# Mutating a minibinder against a ubiquitin-like domain-containing protein

The target is a ubiquitin-like domain-containing protein from Percomorphaceae.

Target sequence: MGEIYQVVVQDFTGKKICIDLCHTEEEMQRFTVGQLKEKITEKLPEAAGKLREEIRLTFADKRLEGDTSLLSEYGIHHLSIIWMVTIPVTSHM

Starting binder: NNGEGEEEEEEEEEEMLMRRKMEHMKMMRRMMRKTKKEIKRMKRRGESKKEIRKMEDNLRQMRMIYLAQYRDFFLN

Modelled complex:
């Protein structure tokens, strides 16, 4: 209804997911990689109980590193298209 | 169960993890091949240069991501 800031997340199979982030430019400027991963996880159907998966994101040939890093630091804006891959991880860390 | 069961479970988990990593890499290569074939089809169909360039850029990005993932999985 009002303004909304979104990104598009795509994987190697060509599946695309539109993620709603926030409603103001101020919020967008503070939005973090970790928050984006949380939003993506909400839309993924499987947190199966066996193995856990970690999300890796890439934009403009740069991996988004550090969950506290800001999306704006990477130049991510409304309707940016972000690559996603999942990485299986061990449960024992 | 804490000592012996835990070690055996960790080894099985690590083997499953390596198998899943290799499956992911195989899937990524397959998708890059499909994308390359689609680019050839787009050129044959005479699709616009703009659309073809977008797909070529997608393939370039997929290759970069593939290499980064390979490094993460096998070269640490």
């Amino acid at each position: 209804m009002g303004e909304i800031y979104q990104v598009v997340v795509q994987d190697f199979t060509g599946k695309k997911i539109c993620i709603d982030l926030c409603h103001t430019e101020e919020e967008m400027q503070r939005f973090t990689v970790g928050q984006l991963k949380e939003k993506i996880t909400e839309k993924l159907p499987e947190a199966a109980g066996k193995l856990r998966e970690e999300i890796r994101l890439t934009f403009a040939d740069k991996r988004l590193e550090g969950d506290t890093s800001l999306l704006s630091e990477y130049g991510i804006h409304h309707l940016s298209i972000i690559w996603m891959v999942t990485i299986p991880v061990t449960s024992h860390m | 169960n804490n000592g012996e069961g835990e070690e055996e479970e960790e080894e099985e988990e690590e083997e499953m993890l390596m198998r899943r990593k290799m499956e992911h890499m195989k899937m990524m290569r397959r998708m890059m091949r499909k994308t390359k074939k689609e680019i050839k089809r787009m050129k044959r169909r005479g699709e616009s240069k703009k659309e073809i360039r977008k797909m070529e850029d997608n393939l370039r990005q997929m290759r970069m991501i593939y290499l980064a993932q390979y490094r993460d999985f096998f070269l640490n």

All structures and binding effects described here were computed, and none was measured.

## 1. Glu10Asp and Arg20Gln

With Glu10Asp and Arg20Gln in the starting binder, predicted affinity fell sharply. In the first helix, Glu10 had only grazed target His92, while Arg20 had rested on target Leu51 and Pro88. Shorter glutamine may not span that surface, but the variant had no reliable pose to check.

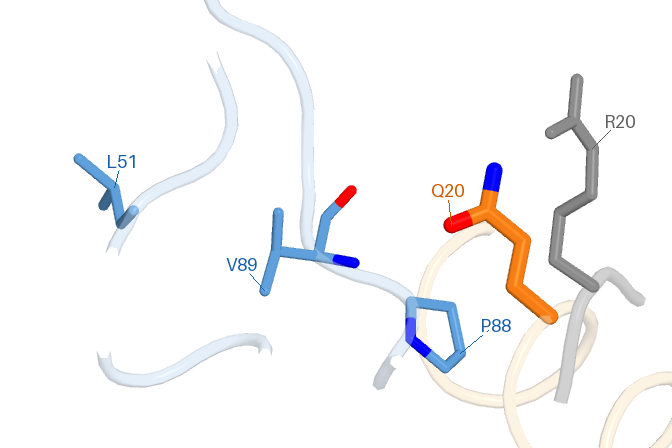
Arg20Gln beside target Leu51, Pro88 and Val89, with the old side chain gray, the new one orange and target residues blue. Dashes in these pictures mark polar contacts in a single prediction; the description keeps to bonds found in a majority of the models.

## 2. Glu13Leu and Arg60Phe

Glu13Leu with Arg60Phe brought a large fall in predicted affinity. Glu13 had only skimmed the target near Thr90. Arg60, on the second helix, had formed a salt bridge with target Asp61, which phenylalanine cannot do. The new complex could not be modelled confidently.

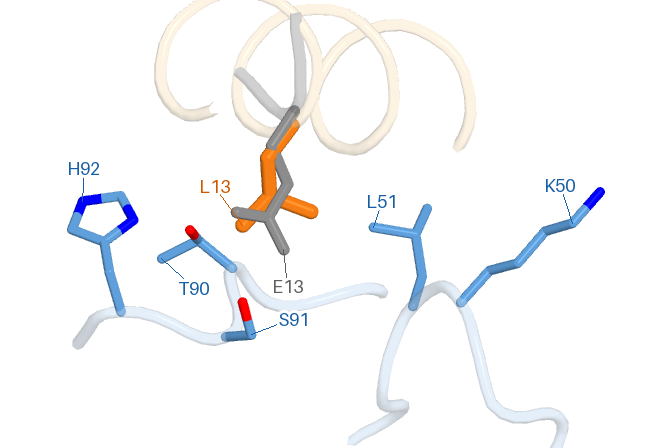
Glu13Leu, overlaid on the earlier pose, near target Leu51, Thr90 and His92.

## 3. Leu17Phe and Phe73Leu

Swapping in Leu17Phe and Phe73Leu lowered predicted affinity greatly. Leu17 had lain against target Pro88, Val89 and Thr90, and Phe73 against target Ile87 and Pro88. Both positions stayed hydrophobic, so shape may have mattered, although no dependable pose emerged.

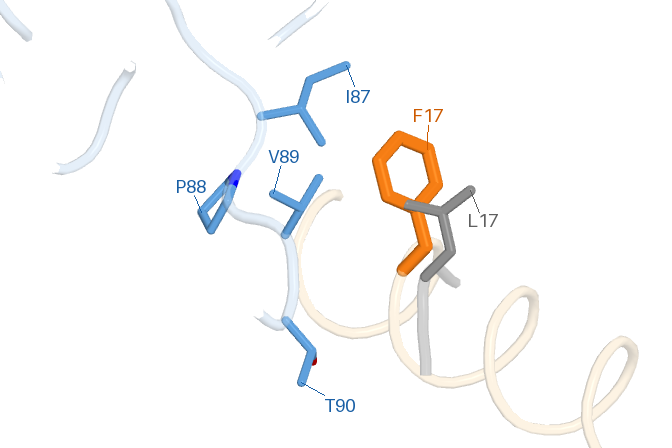
Leu17Phe near target Pro88, Val89 and Thr90.

## 4. Asn58Trp and Gln69Phe

After Asn58Trp and Gln69Phe, predicted affinity fell steeply. Asn58 had leaned on target Trp83, and Gln69 on target Ile87. Aromatic rings can suit such neighbors, but here they gave no convincing pose.

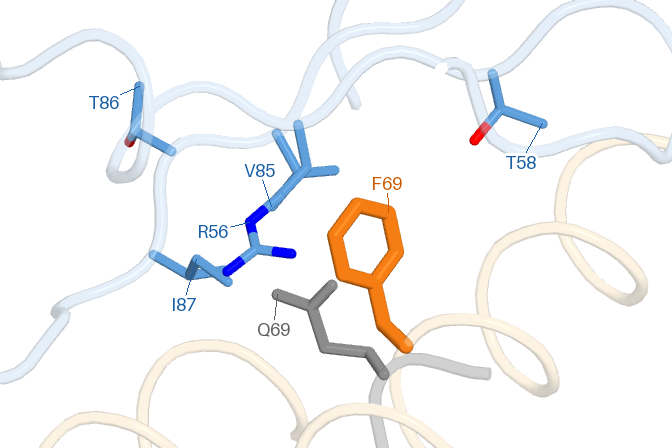
Gln69Phe near target Arg56, Val85 and Ile87.

## 5. Asn58Glu and Gln69Leu

Asn58Glu and Gln69Leu also sent predicted affinity far down, leaving the pose uncertain. Neither is aromatic, so ring bulk could not explain both this step and the last. Both variants had removed neutral amides, which may have suited the surroundings of target Trp83 and Ile87 better.

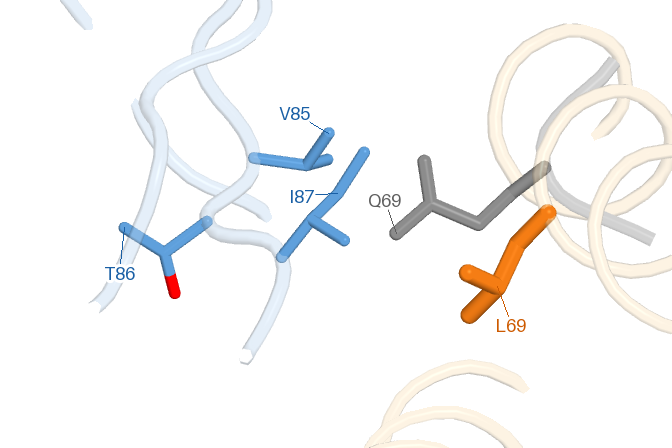
Gln69Leu, overlaid on the earlier pose, near target Val85, Thr86 and Ile87.

## 6. Arg20Ala and Arg60Glu

The pair Arg20Ala and Arg60Glu cut predicted affinity heavily. Ala20 still touched target Pro88 but no longer reached Leu51. Glu60 held no stable contact, and an acid in place of the salt-bridging arginine would be expected to repel target Asp61.

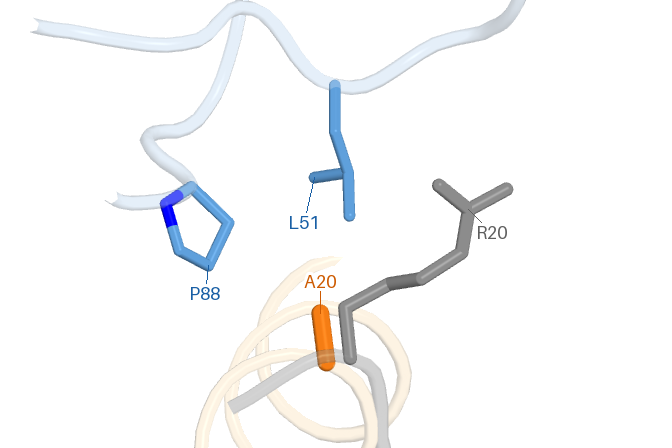
Arg20Ala beside target Leu51 and Pro88.

## 7. Asn58Ser and Arg60Gln

With Asn58Ser and Arg60Gln, predicted affinity fell a long way. Small Ser58 only brushed target Trp83, neutral Gln60 lost the bridge to target Asp61, and binder Arg20 slipped off target Leu51. Charge repulsion was evidently unnecessary for a loss, though the serine may share responsibility.

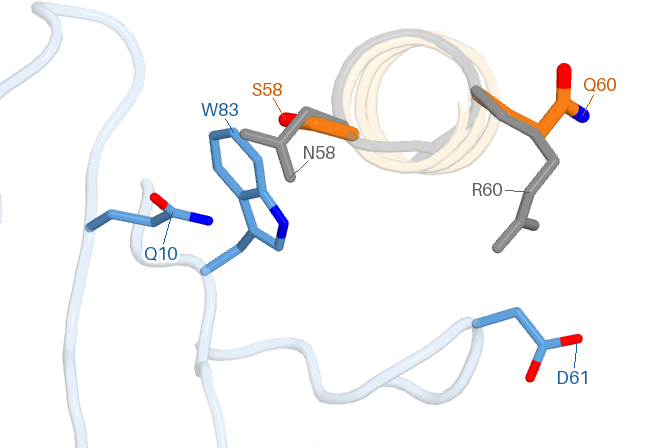
Asn58Ser and Arg60Gln near target Gln10, Asp61 and Trp83.

## 8. Met28Tyr and Ile65Phe

Met28Tyr plus Ile65Phe caused a large drop in predicted affinity. Both original residues had contacted target Phe12, with Ile65 also fitting against target Thr58 and Trp83. Rigid rings may have crowded this patch, but no trustworthy pose was available to show it.

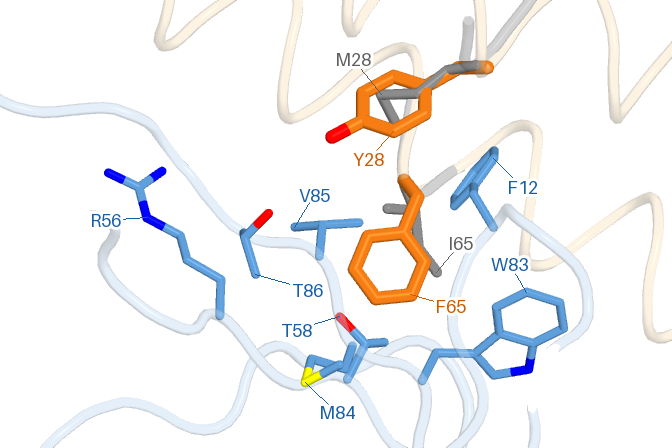
Ile65Phe and Met28Tyr among target Phe12, Thr58, Trp83 and Val85.

## 9. Met31Gly and Gln69Glu

With Met31Gly and Gln69Glu, predicted affinity rose. Met31 had covered target Phe12 and Thr13, whereas glycine hardly met Phe12. Gln69 had rested on target Ile87, and the similarly sized glutamate now formed salt bridges with target Arg56 and Arg63. Binder His24 also gained packing on target Pro88, while binder Arg20 left Leu51.

The charge pairing is the most plausible explanation, although neither mutation was tested alone. Both were carried forward in the best design so far.

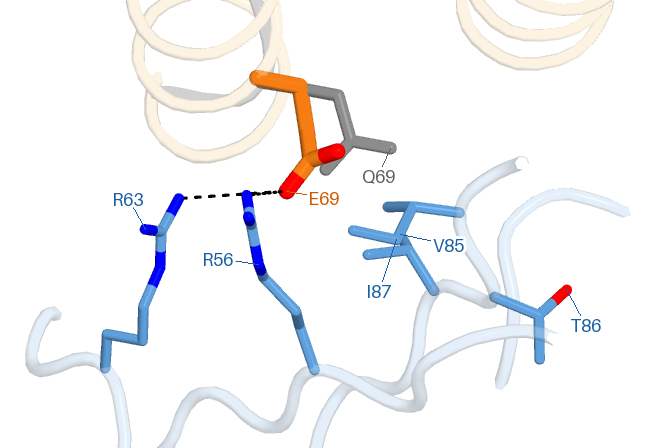
Gln69Glu near target Arg56, Arg63 and Ile87.

## 10. Met32Asp and Ala68Gly

Adding Met32Asp and Ala68Gly made predicted affinity fall far below the best design so far. Met32 had been only lightly touching target Phe12, and Ala68 target Arg63, so these contacts explain little. Aspartate and glycine both favor helices less, which might account for the lack of a reliable pose.

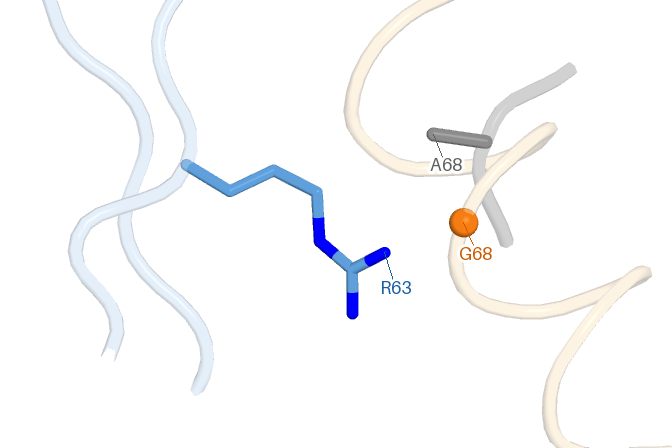
Ala68Gly beside target Arg63.

## 11. Gly31His and Glu69Arg

Gly31His together with Glu69Arg lowered predicted affinity sharply, with no confident placement of the binder. Histidine added bulk near target Phe12. The clearer suspect was Arg69, which put a positive charge where glutamate had paired with target Arg56 and Arg63.

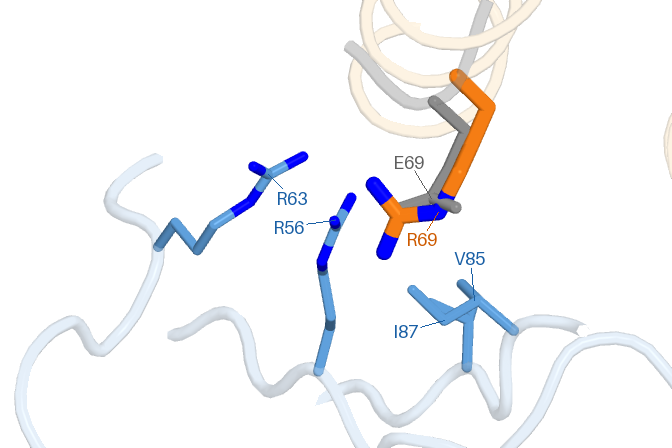
Glu69Arg, overlaid on the earlier pose, near target Arg56, Arg63 and Ile87.

## 12. Asp72Asn and Phe73Val

Asp72Asn and Phe73Val left predicted affinity about level. Asn72 gave up the aspartate's bridges to target Arg56 and Arg63, and Val73 came away from target Ile87 and Pro88. Binder Leu17 also left target Thr90, but binder Met16 and Arg20 settled on target Leu51, and Glu69 on Ile87.

Those gains may have compensated, or this end of the second helix may contribute little. Neither mutation was kept.

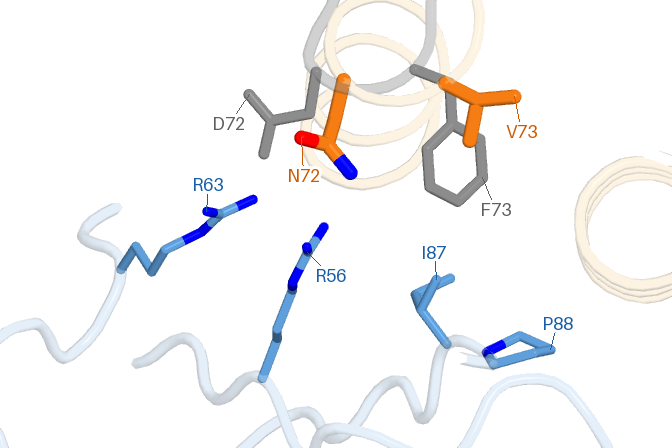
Asp72Asn and Phe73Val near target Arg56, Arg63, Ile87 and Pro88.

## 13. Ile65Val and Glu69Tyr

Under Ile65Val and Glu69Tyr, predicted affinity fell markedly. Val65 retained contact with target Phe12, Thr58 and Trp83, whereas Tyr69 traded the arginine salt bridges for packing on target Val85. Binder Met28 also reached Val85, but binder Arg60 lost target Asp61 and Leu17 lost Thr90. The added packing apparently could not replace the charge pairs.

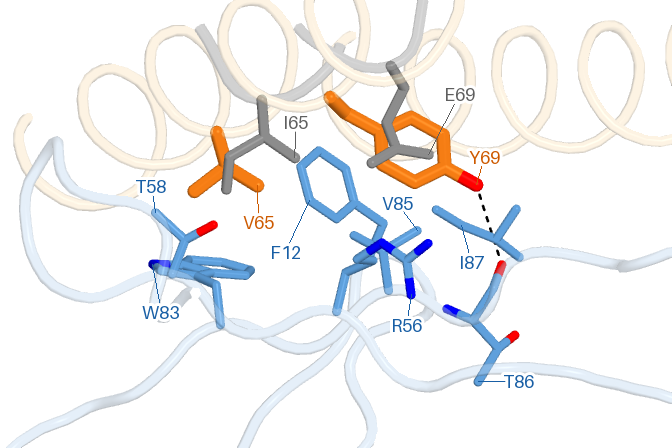
Glu69Tyr and Ile65Val among target Phe12, Arg56, Trp83 and Val85.

## 14. Met62Ala and Glu69Asn

Met62Ala and Glu69Asn produced a steep fall in predicted affinity and no dependable pose. Alanine removed most of a side chain that had touched target Phe12 and Trp83, while asparagine removed the charge facing target Arg56 and Arg63. Either could have been costly.

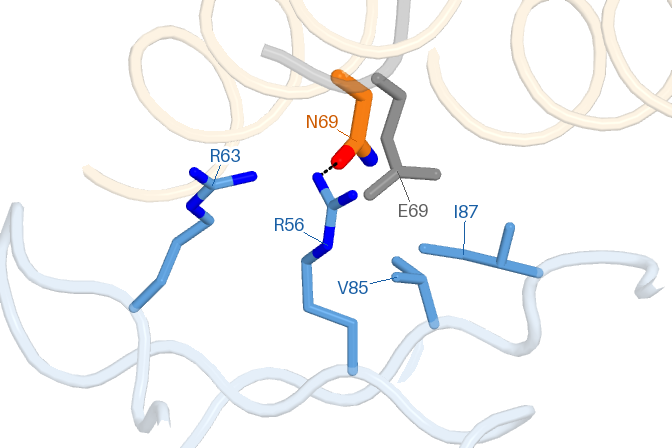
Glu69Asn near target Arg56, Arg63 and Ile87.

## 15. Lys21Ile and His24Leu

Lys21Ile and His24Leu raised predicted affinity. Position 21 only grazed target Pro88 before and after. His24 had hydrogen-bonded to the backbone of target Thr86 and touched Ile87 and Pro88, while leucine nestled against Val85 and Ile87. Elsewhere, binder Arg20 gained target Leu51, Met27 gained Phe12 and Met28 gained Val85, although Leu17 lost Thr90.

A better hydrophobic fit along this strand probably outweighed the lost hydrogen bond, though Ile21 may have helped. Both mutations joined the best design so far.

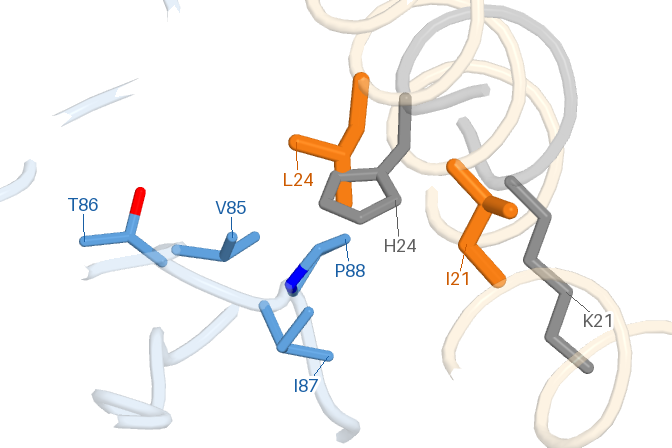
His24Leu and Lys21Ile along target Val85, Thr86, Ile87 and Pro88.

## 16. Leu24Ala and Arg60Tyr

With Leu24Ala and Arg60Tyr, predicted affinity dropped far below the best design so far. Ala24 only skimmed the strand that leucine had packed against, and Tyr60 made no salt bridge with target Asp61. Binder Arg20 left target Leu51, and Met27 left Phe12 and Thr13. A new hydrogen bond from binder Gln61 to target Asp61 and renewed contact of binder Leu17 with target Thr90 seemingly fell short of compensating.

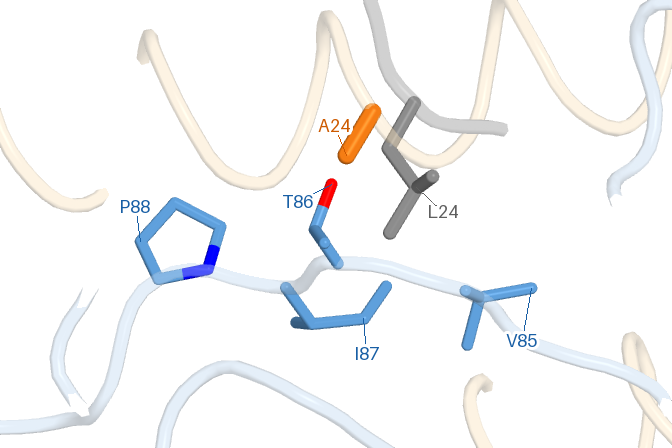
Leu24Ala beside target Val85, Thr86, Ile87 and Pro88.

## 17. Glu13Asp and Phe73Ala

After Glu13Asp and Phe73Ala, predicted affinity was essentially unchanged, and neither was kept. Position 13 exchanged packing on target Thr90 for a faint touch on His92, and Ala73 lost target Ile87. As in step 12, the ring at 73 looked dispensable, which makes Leu17Phe the likelier cause of the fall in step 3.

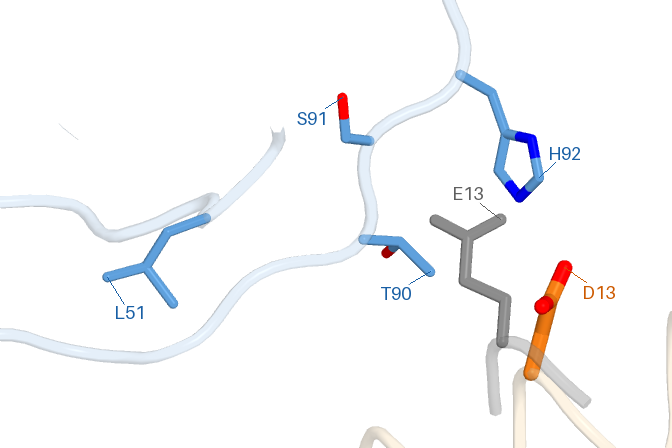
Glu13Asp near target Thr90, Ser91 and His92.

## 18. Ile65Glu and Glu69Asp

Ile65Glu combined with Glu69Asp reduced predicted affinity drastically, and the pose became unreliable. Glu65 put a charge where isoleucine had fitted against target Phe12, Thr58 and Trp83, probably an unfavorable setting. Asp69 kept its charge but may have been too short for target Arg56 and Arg63.

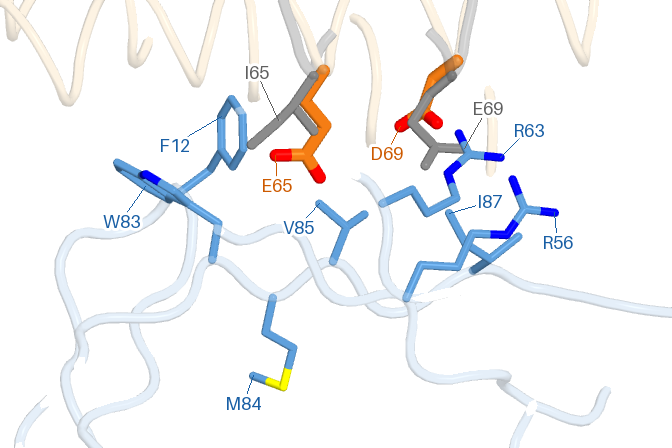
Ile65Glu and Glu69Asp, overlaid on the earlier pose, among target Phe12, Arg56, Arg63 and Trp83.

## The final design and what the target favors

The best design overall came from step 15 and carried Lys21Ile, His24Leu, Met31Gly and Gln69Glu. Its predicted affinity was far above that of the starting binder, and its interface was modelled with confidence.

Final binder: NNGEGEEEEEEEEEEMLMRRIMELMKMMRRGMRKTKKEIKRMKRRGESKKEIRKMEDNLRQMRMIYLAEYRDFFLN

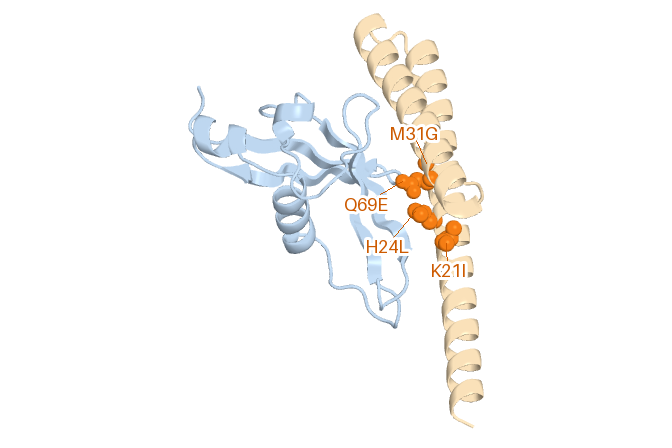
The final complex, with the target pale blue, the binder pale orange and side chains that differ from the start shown as orange spheres.

Because every step paired mutations, preferences at single positions remain inferences. The predictions favor a hydrophobic center, with binder Met27, Met28, Met32, Met62 and Ile65 around target Phe12, and Leu24 on target Val85 and Ile87. Target Trp83 was covered by binder Met62 and Ile65 alongside the neutral amides Asn58 and Gln61, the latter hydrogen-bonding to it. Binder Leu17 and the long Arg20 lay on target Leu51 and Pro88, with Arg20 also bridging to Glu53.

Around that center, the predictions favor matched charges: glutamate at binder position 69 for target Arg56 and Arg63, and arginine at 60 for target Asp61. Positions 72 and 73 appeared more forgiving, as did aspartate at 13. The changes to avoid, on this modelling, are removing or reversing the charges at 60 and 69, trimming 24 or 62 to alanine, placing an acid at 65, and crowding 17, 28 or 65 with aromatic rings.